Design review of a minibinder against a Sphingobacterium sigma-70 factor

The target is an RNA polymerase sigma-70 factor from Sphingobacterium, or possibly one domain of it. Its site is mostly helical, mixing aromatic and aliphatic side chains with several arginines.

Target sequence: MEKSFQHTEDIYVTGLKAQDEVIFGKVYDLFWSRLYISAFNILRDREQAEDTVQEVFSYLWDNASTLEIKSLTSWLFTAVRYQVFNVVRSGKVRDRFERLHLIEETASNLAEIKLDNQDIQRRLMEGLEQLPPRCKEIFVMSRFEYLSYKEIAQKLQLSEKTVENQIAIALKKLRISLKDLAFILPFLLDR

Starting binder, 64 residues: MMTSDEIYEEFEEKMQEAINKGEDDEVIISILEEYVEKIKDIDDELLFYIRFYLLVNKEDAKNQ

The two are predicted to dock like this:
Amino acid sequence: MEKSFQHTEDIYVTGLKAQDEVIFGKVYDLFWSRLYISAFNILRDREQAEDTVQEVFSYLWDNASTLEIKSLTSWLFTAVRYQVFNVVRSGKVRDRFERLHLIEETASNLAEIKLDNQDIQRRLMEGLEQLPPRCKEIFVMSRFEYLSYKEIAQKLQLSEKTVENQIAIALKKLRISLKDLAFILPFLLDR
Amino acid sequence: MMTSDEIYEEFEEKMQEAINKGEDDEVIISILEEYVEKIKDIDDELLFYIRFYLLVNKEDAKNQ
Repeated sequence: MEKSFQHTEDIYVTGLKAQDEVIFGKVYDLFWSRLYISAFNILRDREQAEDTVQEVFSYLWDNASTLEIKSLTSWLFTAVRYQVFNVVRSGKVRDRFERLHLIEETASNLAEIKLDNQDIQRRLMEGLEQLPPRCKEIFVMSRFEYLSYKEIAQKLQLSEKTVENQIAIALKKLRISLKDLAFILPFLLDR
Repeated sequence: MMTSDEIYEEFEEKMQEAINKGEDDEVIISILEEYVEKIKDIDDELLFYIRFYLLVNKEDAKNQ
């Protein structure tokens, strides 16, 4: 599987360097939705996410002959993340951050974002209340009581894999509850 | 002494070069960590955006 995937990417990269319109169209069709979802998960704006992905493909088309693409997939997602950074900094997404006073506090106190922002706390608590009881218990032990997955597993007599799966479920549901604020979740969860 | 704009211009050049060379996540993260330190205590707004981008890249590297 990995050999087949890498071989296919090599064909795509070769075609892109030759400005092959057919190969470009195939790459566009294969990756567009995945790149869009990646951008939208941060930007939470359909038009901005679409523009971000379009900028990445335009850059690829214009510059493929000079790019050193070792992994097409990795390159595309790295490029999308960088373009998202540029869009976030541009100011349109900034207005949402400013309503939460997040930029002012985060610049000086990023690792210690306080839970005294009532809207963030409310959305987080709403998400936690929607978790199954065991899932919520495990999440609270991990994130507020600072227990390792191994310690949680021992304490609850579960496997570490079960603990990991429950944390993954919790994070997925919290991202949904936070919606346009989901980008702050890594800051709130100590990583 | 470098201004915030000069530091950001240098950051952009290094980041674009890394992207053009197809550098992996470890190199991208290393550049971001370098510029967090360079902009620290100079420009709080830029520091926030670079730290945010650093965290995004660390999260993706860990597959979380």

The binder's first helix lies against target Tyr59, Trp75, Tyr82 and Phe85, while its third meets target Ile42, Arg81, Val88 and Arg89. All structures here are computed, and every binding outcome is a prediction drawn from them, not a measurement. Each candidate modifies the baseline, the best design so far.

1. Y49R and N57F replace binder Tyr49, which rests against target Val88 and Arg89, and binder Asn57, which hydrogen-bonds to target Arg81. In this binder, the pair is predicted to reduce binding sharply. No reliable pose emerges, but an arginine beside target Arg89 may be repelled, and phenylalanine cannot keep the hydrogen bond. The start remains the baseline.

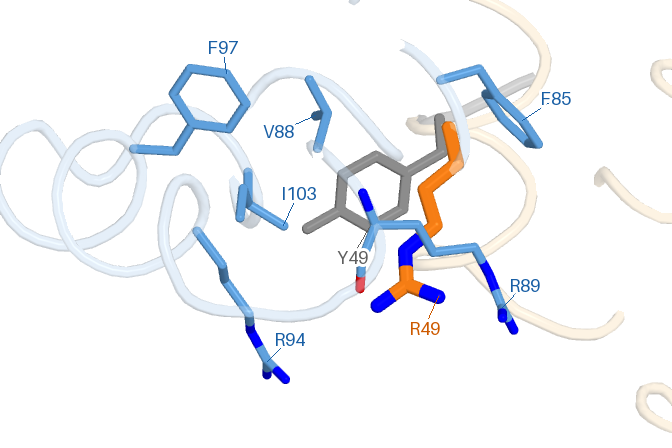
Y49R on the baseline pose, with the old side chain gray, the new one orange, and target residues including Val88 and Arg89 blue. Each close-up shows one of several predicted models, with close polar atoms joined by dashes; some don't hold up in repeat predictions, and the text doesn't count them.

2. D25Q and V56Q alter two partners of target Arg81: Asp25 forms a salt bridge with it, and Val56 touches both it and target Ile42. With these substitutions, the modelled complex seems more loosely bound, and neither is kept. Its geometry is uncertain; a lost charge pair or a polar amide beside target Ile42 could be responsible.

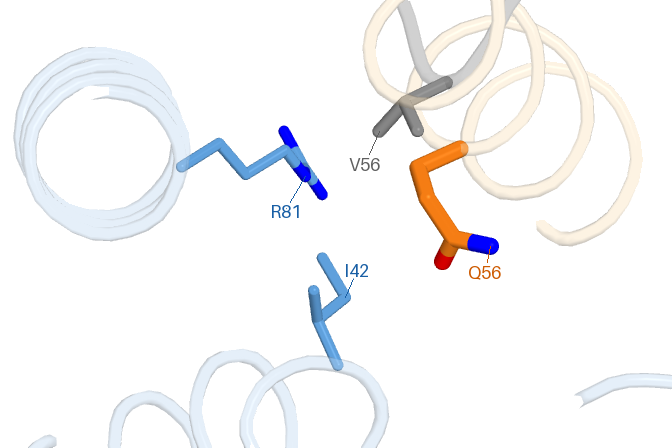
V56Q with target Ile42 and Arg81.

3. Y8W and I19V fall in the first helix, where Tyr8 contacts target Phe85 and Arg89, and Ile19 contacts target Trp75 and Tyr82. Taken together, they appear to disfavor predicted binding and are dropped. The binder cannot be placed with confidence. Valine may underfill the space by the target's rings, or tryptophan may fit poorly.

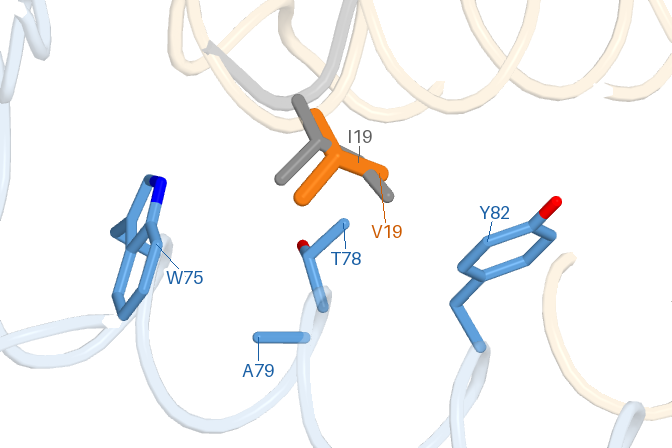
I19V on the baseline pose, near target Trp75 and Tyr82.

4. D24S changes a binder loop residue with no steady target contact, and D60M changes a third-helix aspartate salt-bridged to target Arg81. In this binder, the pair boosts predicted binding and gives the new baseline. Met60 lies against target Arg81 and Leu110, while Ser24 still has no steady partner. The pose shifts: binder Phe48 gains target Arg99 and Leu102, and binder Tyr49 hydrogen-bonds to the backbone of target Val93, although binder Glu45 loses its salt bridge to target Arg94. Methionine's flexible nonpolar chain plausibly helps, but its effect cannot be separated from that of Ser24.

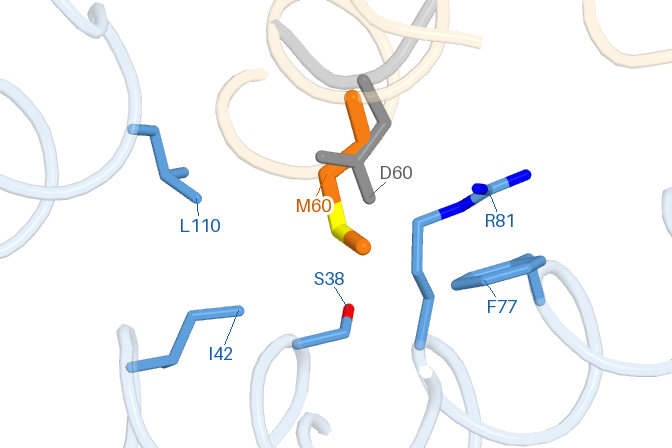
D60M with target Arg81 and Leu110, the old binder overlaid on the new pose.

5. M15I and E59R replace Met15, which touches target Tyr82, and Glu59, which touches target Leu110 and Phe183. With both, the modelled complex seems far more loosely bound, so the baseline stands. Ile15 keeps its partner, but Arg59 finds none, and in the shifted pose binder Phe48 leaves target Arg99, Leu102 and Ile103. Disrupted packing along the third helix is the likely cost.

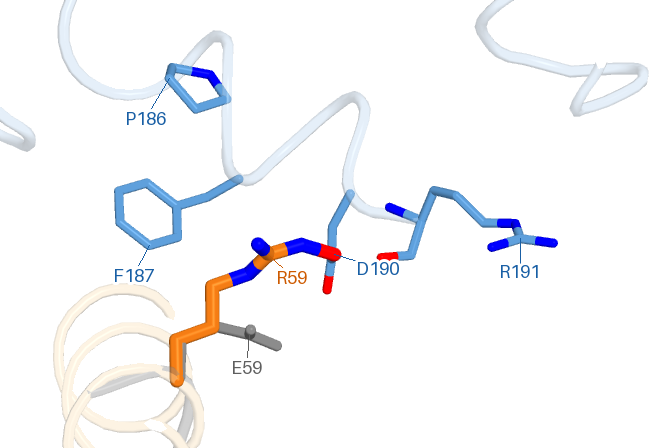
E59R with target Phe187, Asp190 and Arg191, the old binder overlaid on the new pose.

6. R51A and E59D shorten two third-helix side chains, Arg51 on target Phe187 and Glu59 on target Leu110 and Phe183. Taken as a pair, they appear to disfavor predicted binding strongly and are discarded. There is no dependable pose, but the shorter side chains may fail to reach this nonpolar surface.

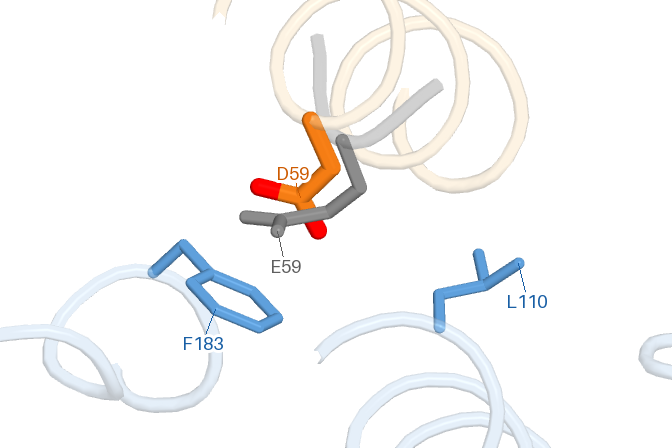
E59D on the baseline pose, near target Leu110 and Phe183.

7. I50L and F52W sit midway along the third helix. Ile50 only grazes target Phe85, while Phe52 lies among target Ile42, Val88, Leu102, Ile103 and Thr106. In this binder, the pair greatly boosts predicted binding, and both join the baseline. Leu50 now settles against target Phe85. Trp52 keeps the phenylalanine's partners, adds target Phe85 and hydrogen-bonds to target Thr106, while binder Tyr53 regains a hydrogen bond to the backbone of target Tyr82. The larger indole, with its NH donor, probably suits this nonpolar pocket and its threonine hydroxyl, though leucine may share the credit.

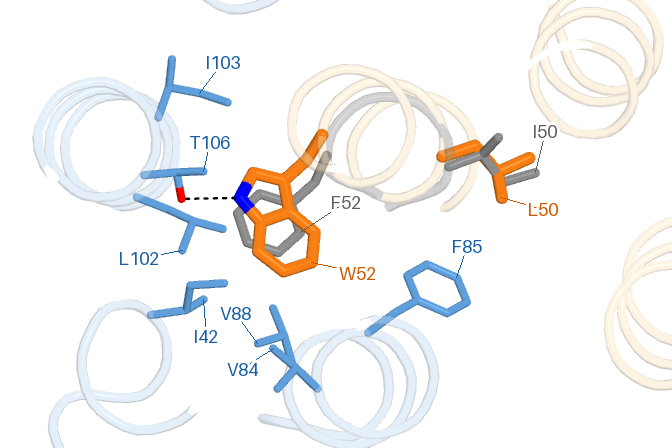
F52W and I50L with target Ile42, Phe85, Val88 and Thr106.

8. F48D replaces a ring lying against target Arg99, Leu102, Ile103 and Phe187, and N57R replaces the amide bonded to target Arg81. With these two, the complex is predicted to be much more loosely bound, and neither carries forward. Its arrangement is unresolved. Burying aspartate among nonpolar groups is probably costly, as is bringing another positive charge to target Arg81.

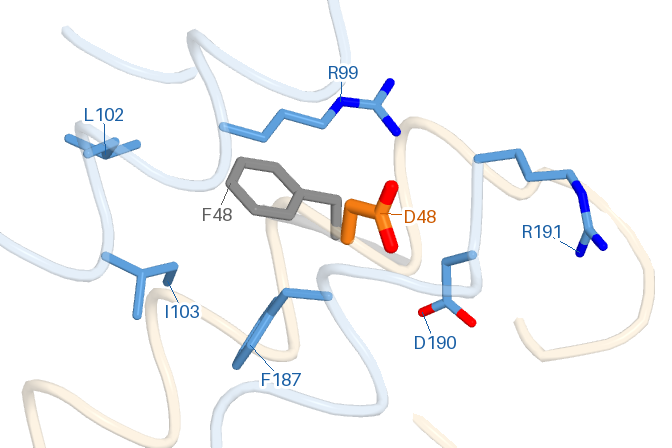
F48D on the baseline pose, near target Arg99, Leu102, Ile103 and Phe187.

9. K21Y changes a first-helix lysine that touches target Glu68 and has a backbone hydrogen bond with target Lys70; W52G removes the indole between target Ile42, Phe85 and Thr106. Taken together, they appear to weigh heavily against predicted binding, leaving the baseline unchanged. Tyr21 preserves the lysine's contacts. Gly52 makes only a backbone hydrogen bond to target His101, and binder Phe48 slides onto target Arg94, Phe97 and Glu98. The emptied pocket is the likelier cause, and glycine may also weaken the helix.

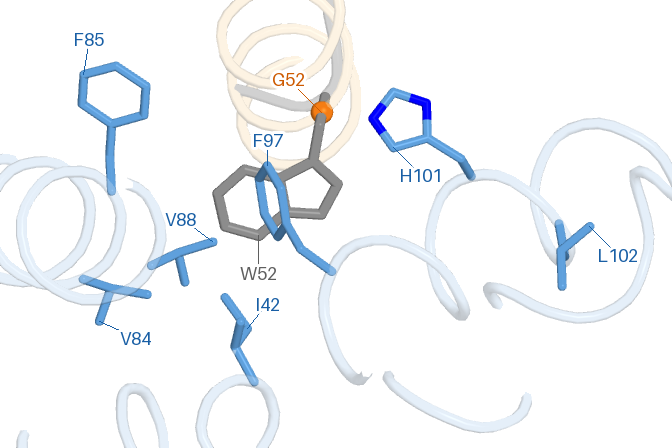
W52G with target Ile42, Phe85, Val88 and His101.

10. R51F and E59I put nonpolar side chains in place of Arg51, on target Phe187, and Glu59, on target Leu110. In this binder, they reduce predicted binding and are set aside. Phe51 reaches target Leu110 and Leu115, and Ile59 reaches target Leu124, but the pose moves and binder Trp52 loses target Leu102 and Ile103. The new peripheral contacts apparently do not repay that loss.

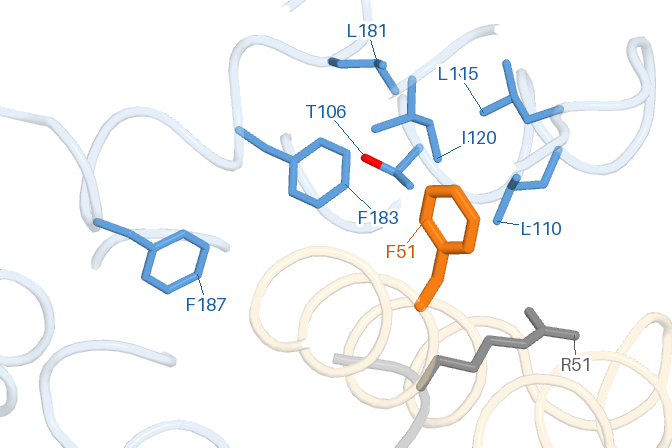
R51F with target Leu110, Leu115 and Phe187.

11. L47Y alters a binder residue without a steady partner. Y53W enlarges a ring that fits against target Arg81, Tyr82 and Phe85 and hydrogen-bonds to the Tyr82 backbone. With this pair, the modelled complex seems far more loosely bound, and the baseline holds. Tyr47 gains no contact. Trp53 adds target Val84 but lacks the hydrogen bond, and binder Val56 parts from target Arg81, suggesting that tyrosine's size and hydroxyl suit this spot better.

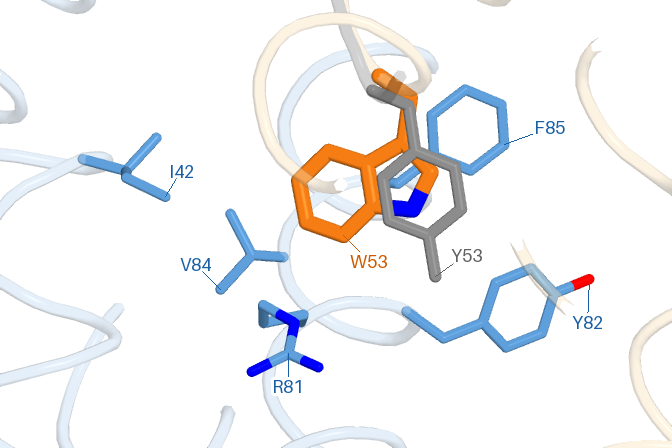
Y53W with target Arg81, Tyr82, Val84 and Phe85.

12. E45P and R51E replace Glu45, which only brushes target Val93 and Arg99, and Arg51, which leans on target Phe187. Taken jointly, they appear strongly unfavorable to predicted binding and are not kept. No trustworthy pose is available to explain this. Proline may distort the early part of the third helix, or the reversed charge may be unwelcome near target Asp190.

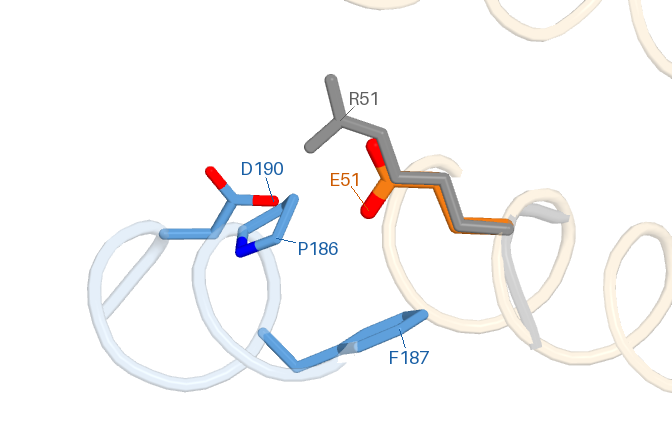
R51E on the baseline pose, near target Phe187 and Asp190.

13. Y8K removes the ring against target Phe85 and Arg89, and D25Q neutralizes the aspartate paired with target Arg81. In this binder, the combination is expected to reduce binding, so it is dropped. Lys8 brings a like charge close to target Arg89, and Gln25 holds target Arg81 by a hydrogen bond instead of a salt bridge. Binder Arg51 also loses target Phe187. A new salt bridge from binder Glu12 to target Arg89 seems too little compensation.

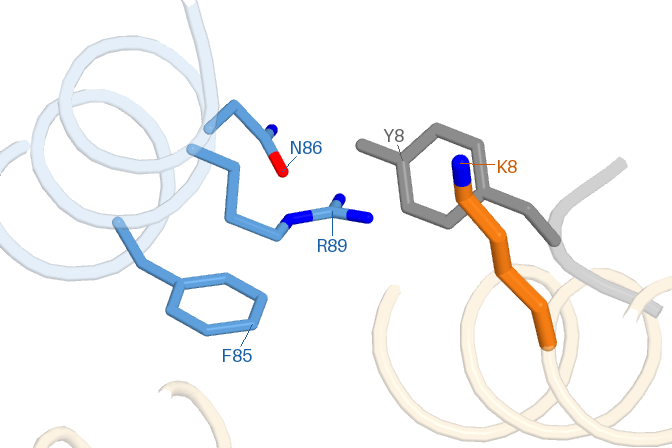
Y8K with target Phe85, Asn86 and Arg89.

14. N20K replaces an asparagine that hydrogen-bonds to target Tyr59, touches target Leu67 and pairs backbone to backbone with target Glu68. L50A trims the leucine on target Phe85. With both, the complex is predicted to be far more loosely bound, and neither is retained. The pose is in doubt, but lysine probably fits the asparagine's compact niche poorly, and alanine offers little packing surface.

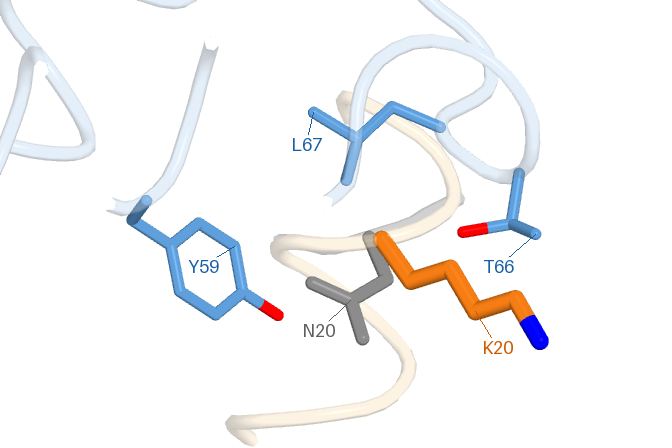
N20K on the baseline pose, near target Tyr59, Thr66 and Leu67.

15. R51L and E59R again change the binder residues resting on target Phe187 and Leu110, respectively. Taken together, they appear to disfavor predicted binding greatly, and the baseline stays. The new contacts cannot be read reliably. E59R also features in candidate 5, which casts suspicion on arginine here, though neither candidate isolates it.

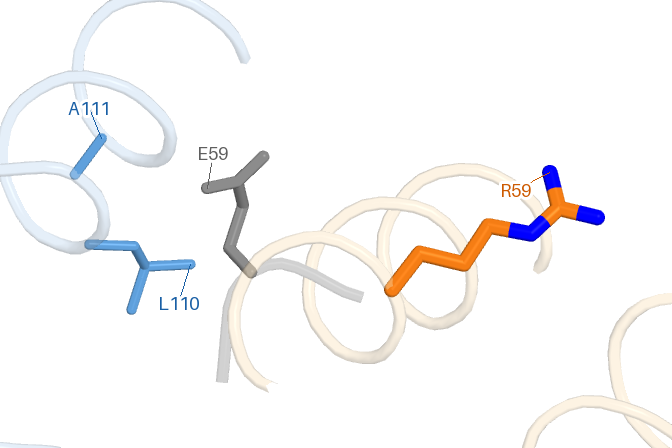
E59R on the baseline pose, near target Leu110 and Ala111.

The best design is candidate 7, carrying D24S, I50L, F52W and D60M. Its interface is modelled with confidence, and its predicted binding is far better than the start's.

Final sequence: MMTSDEIYEEFEEKMQEAINKGESDEVIISILEEYVEKIKDIDDELLFYLRWYLLVNKEMAKNQ

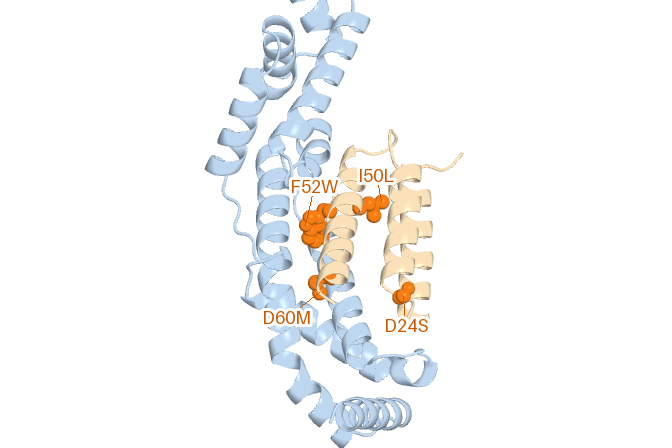
The final complex, with the target pale blue, the binder pale orange, and side chains that differ from the start as orange spheres.

The predictions favor a closely fitted aromatic and nonpolar face on the binder's third helix: Trp52 in the pocket by target Ile42 and Thr106, Phe48 on target Leu102 and Ile103, Tyr49 on target Val88 and Arg89, Leu50 on target Phe85, and Tyr53 bonded to the backbone of target Tyr82. Around target Arg81, they favor charge and hydrogen bonding from binder Asp25 and Asn57, with packing from binder Val56 and Met60. On the first helix, they support keeping aromatic Tyr8, aliphatic Ile19 and the amide of Asn20.

They argue against adding positive charge near target Arg81 or Arg89, shrinking the binder's packed side chains, or enlarging its Tyr53. Binder Arg51 and Glu59 are best left long and charged as they are, since every candidate changing either has weaker predicted binding. Because all substitutions come in pairs, each single-position preference remains an inference.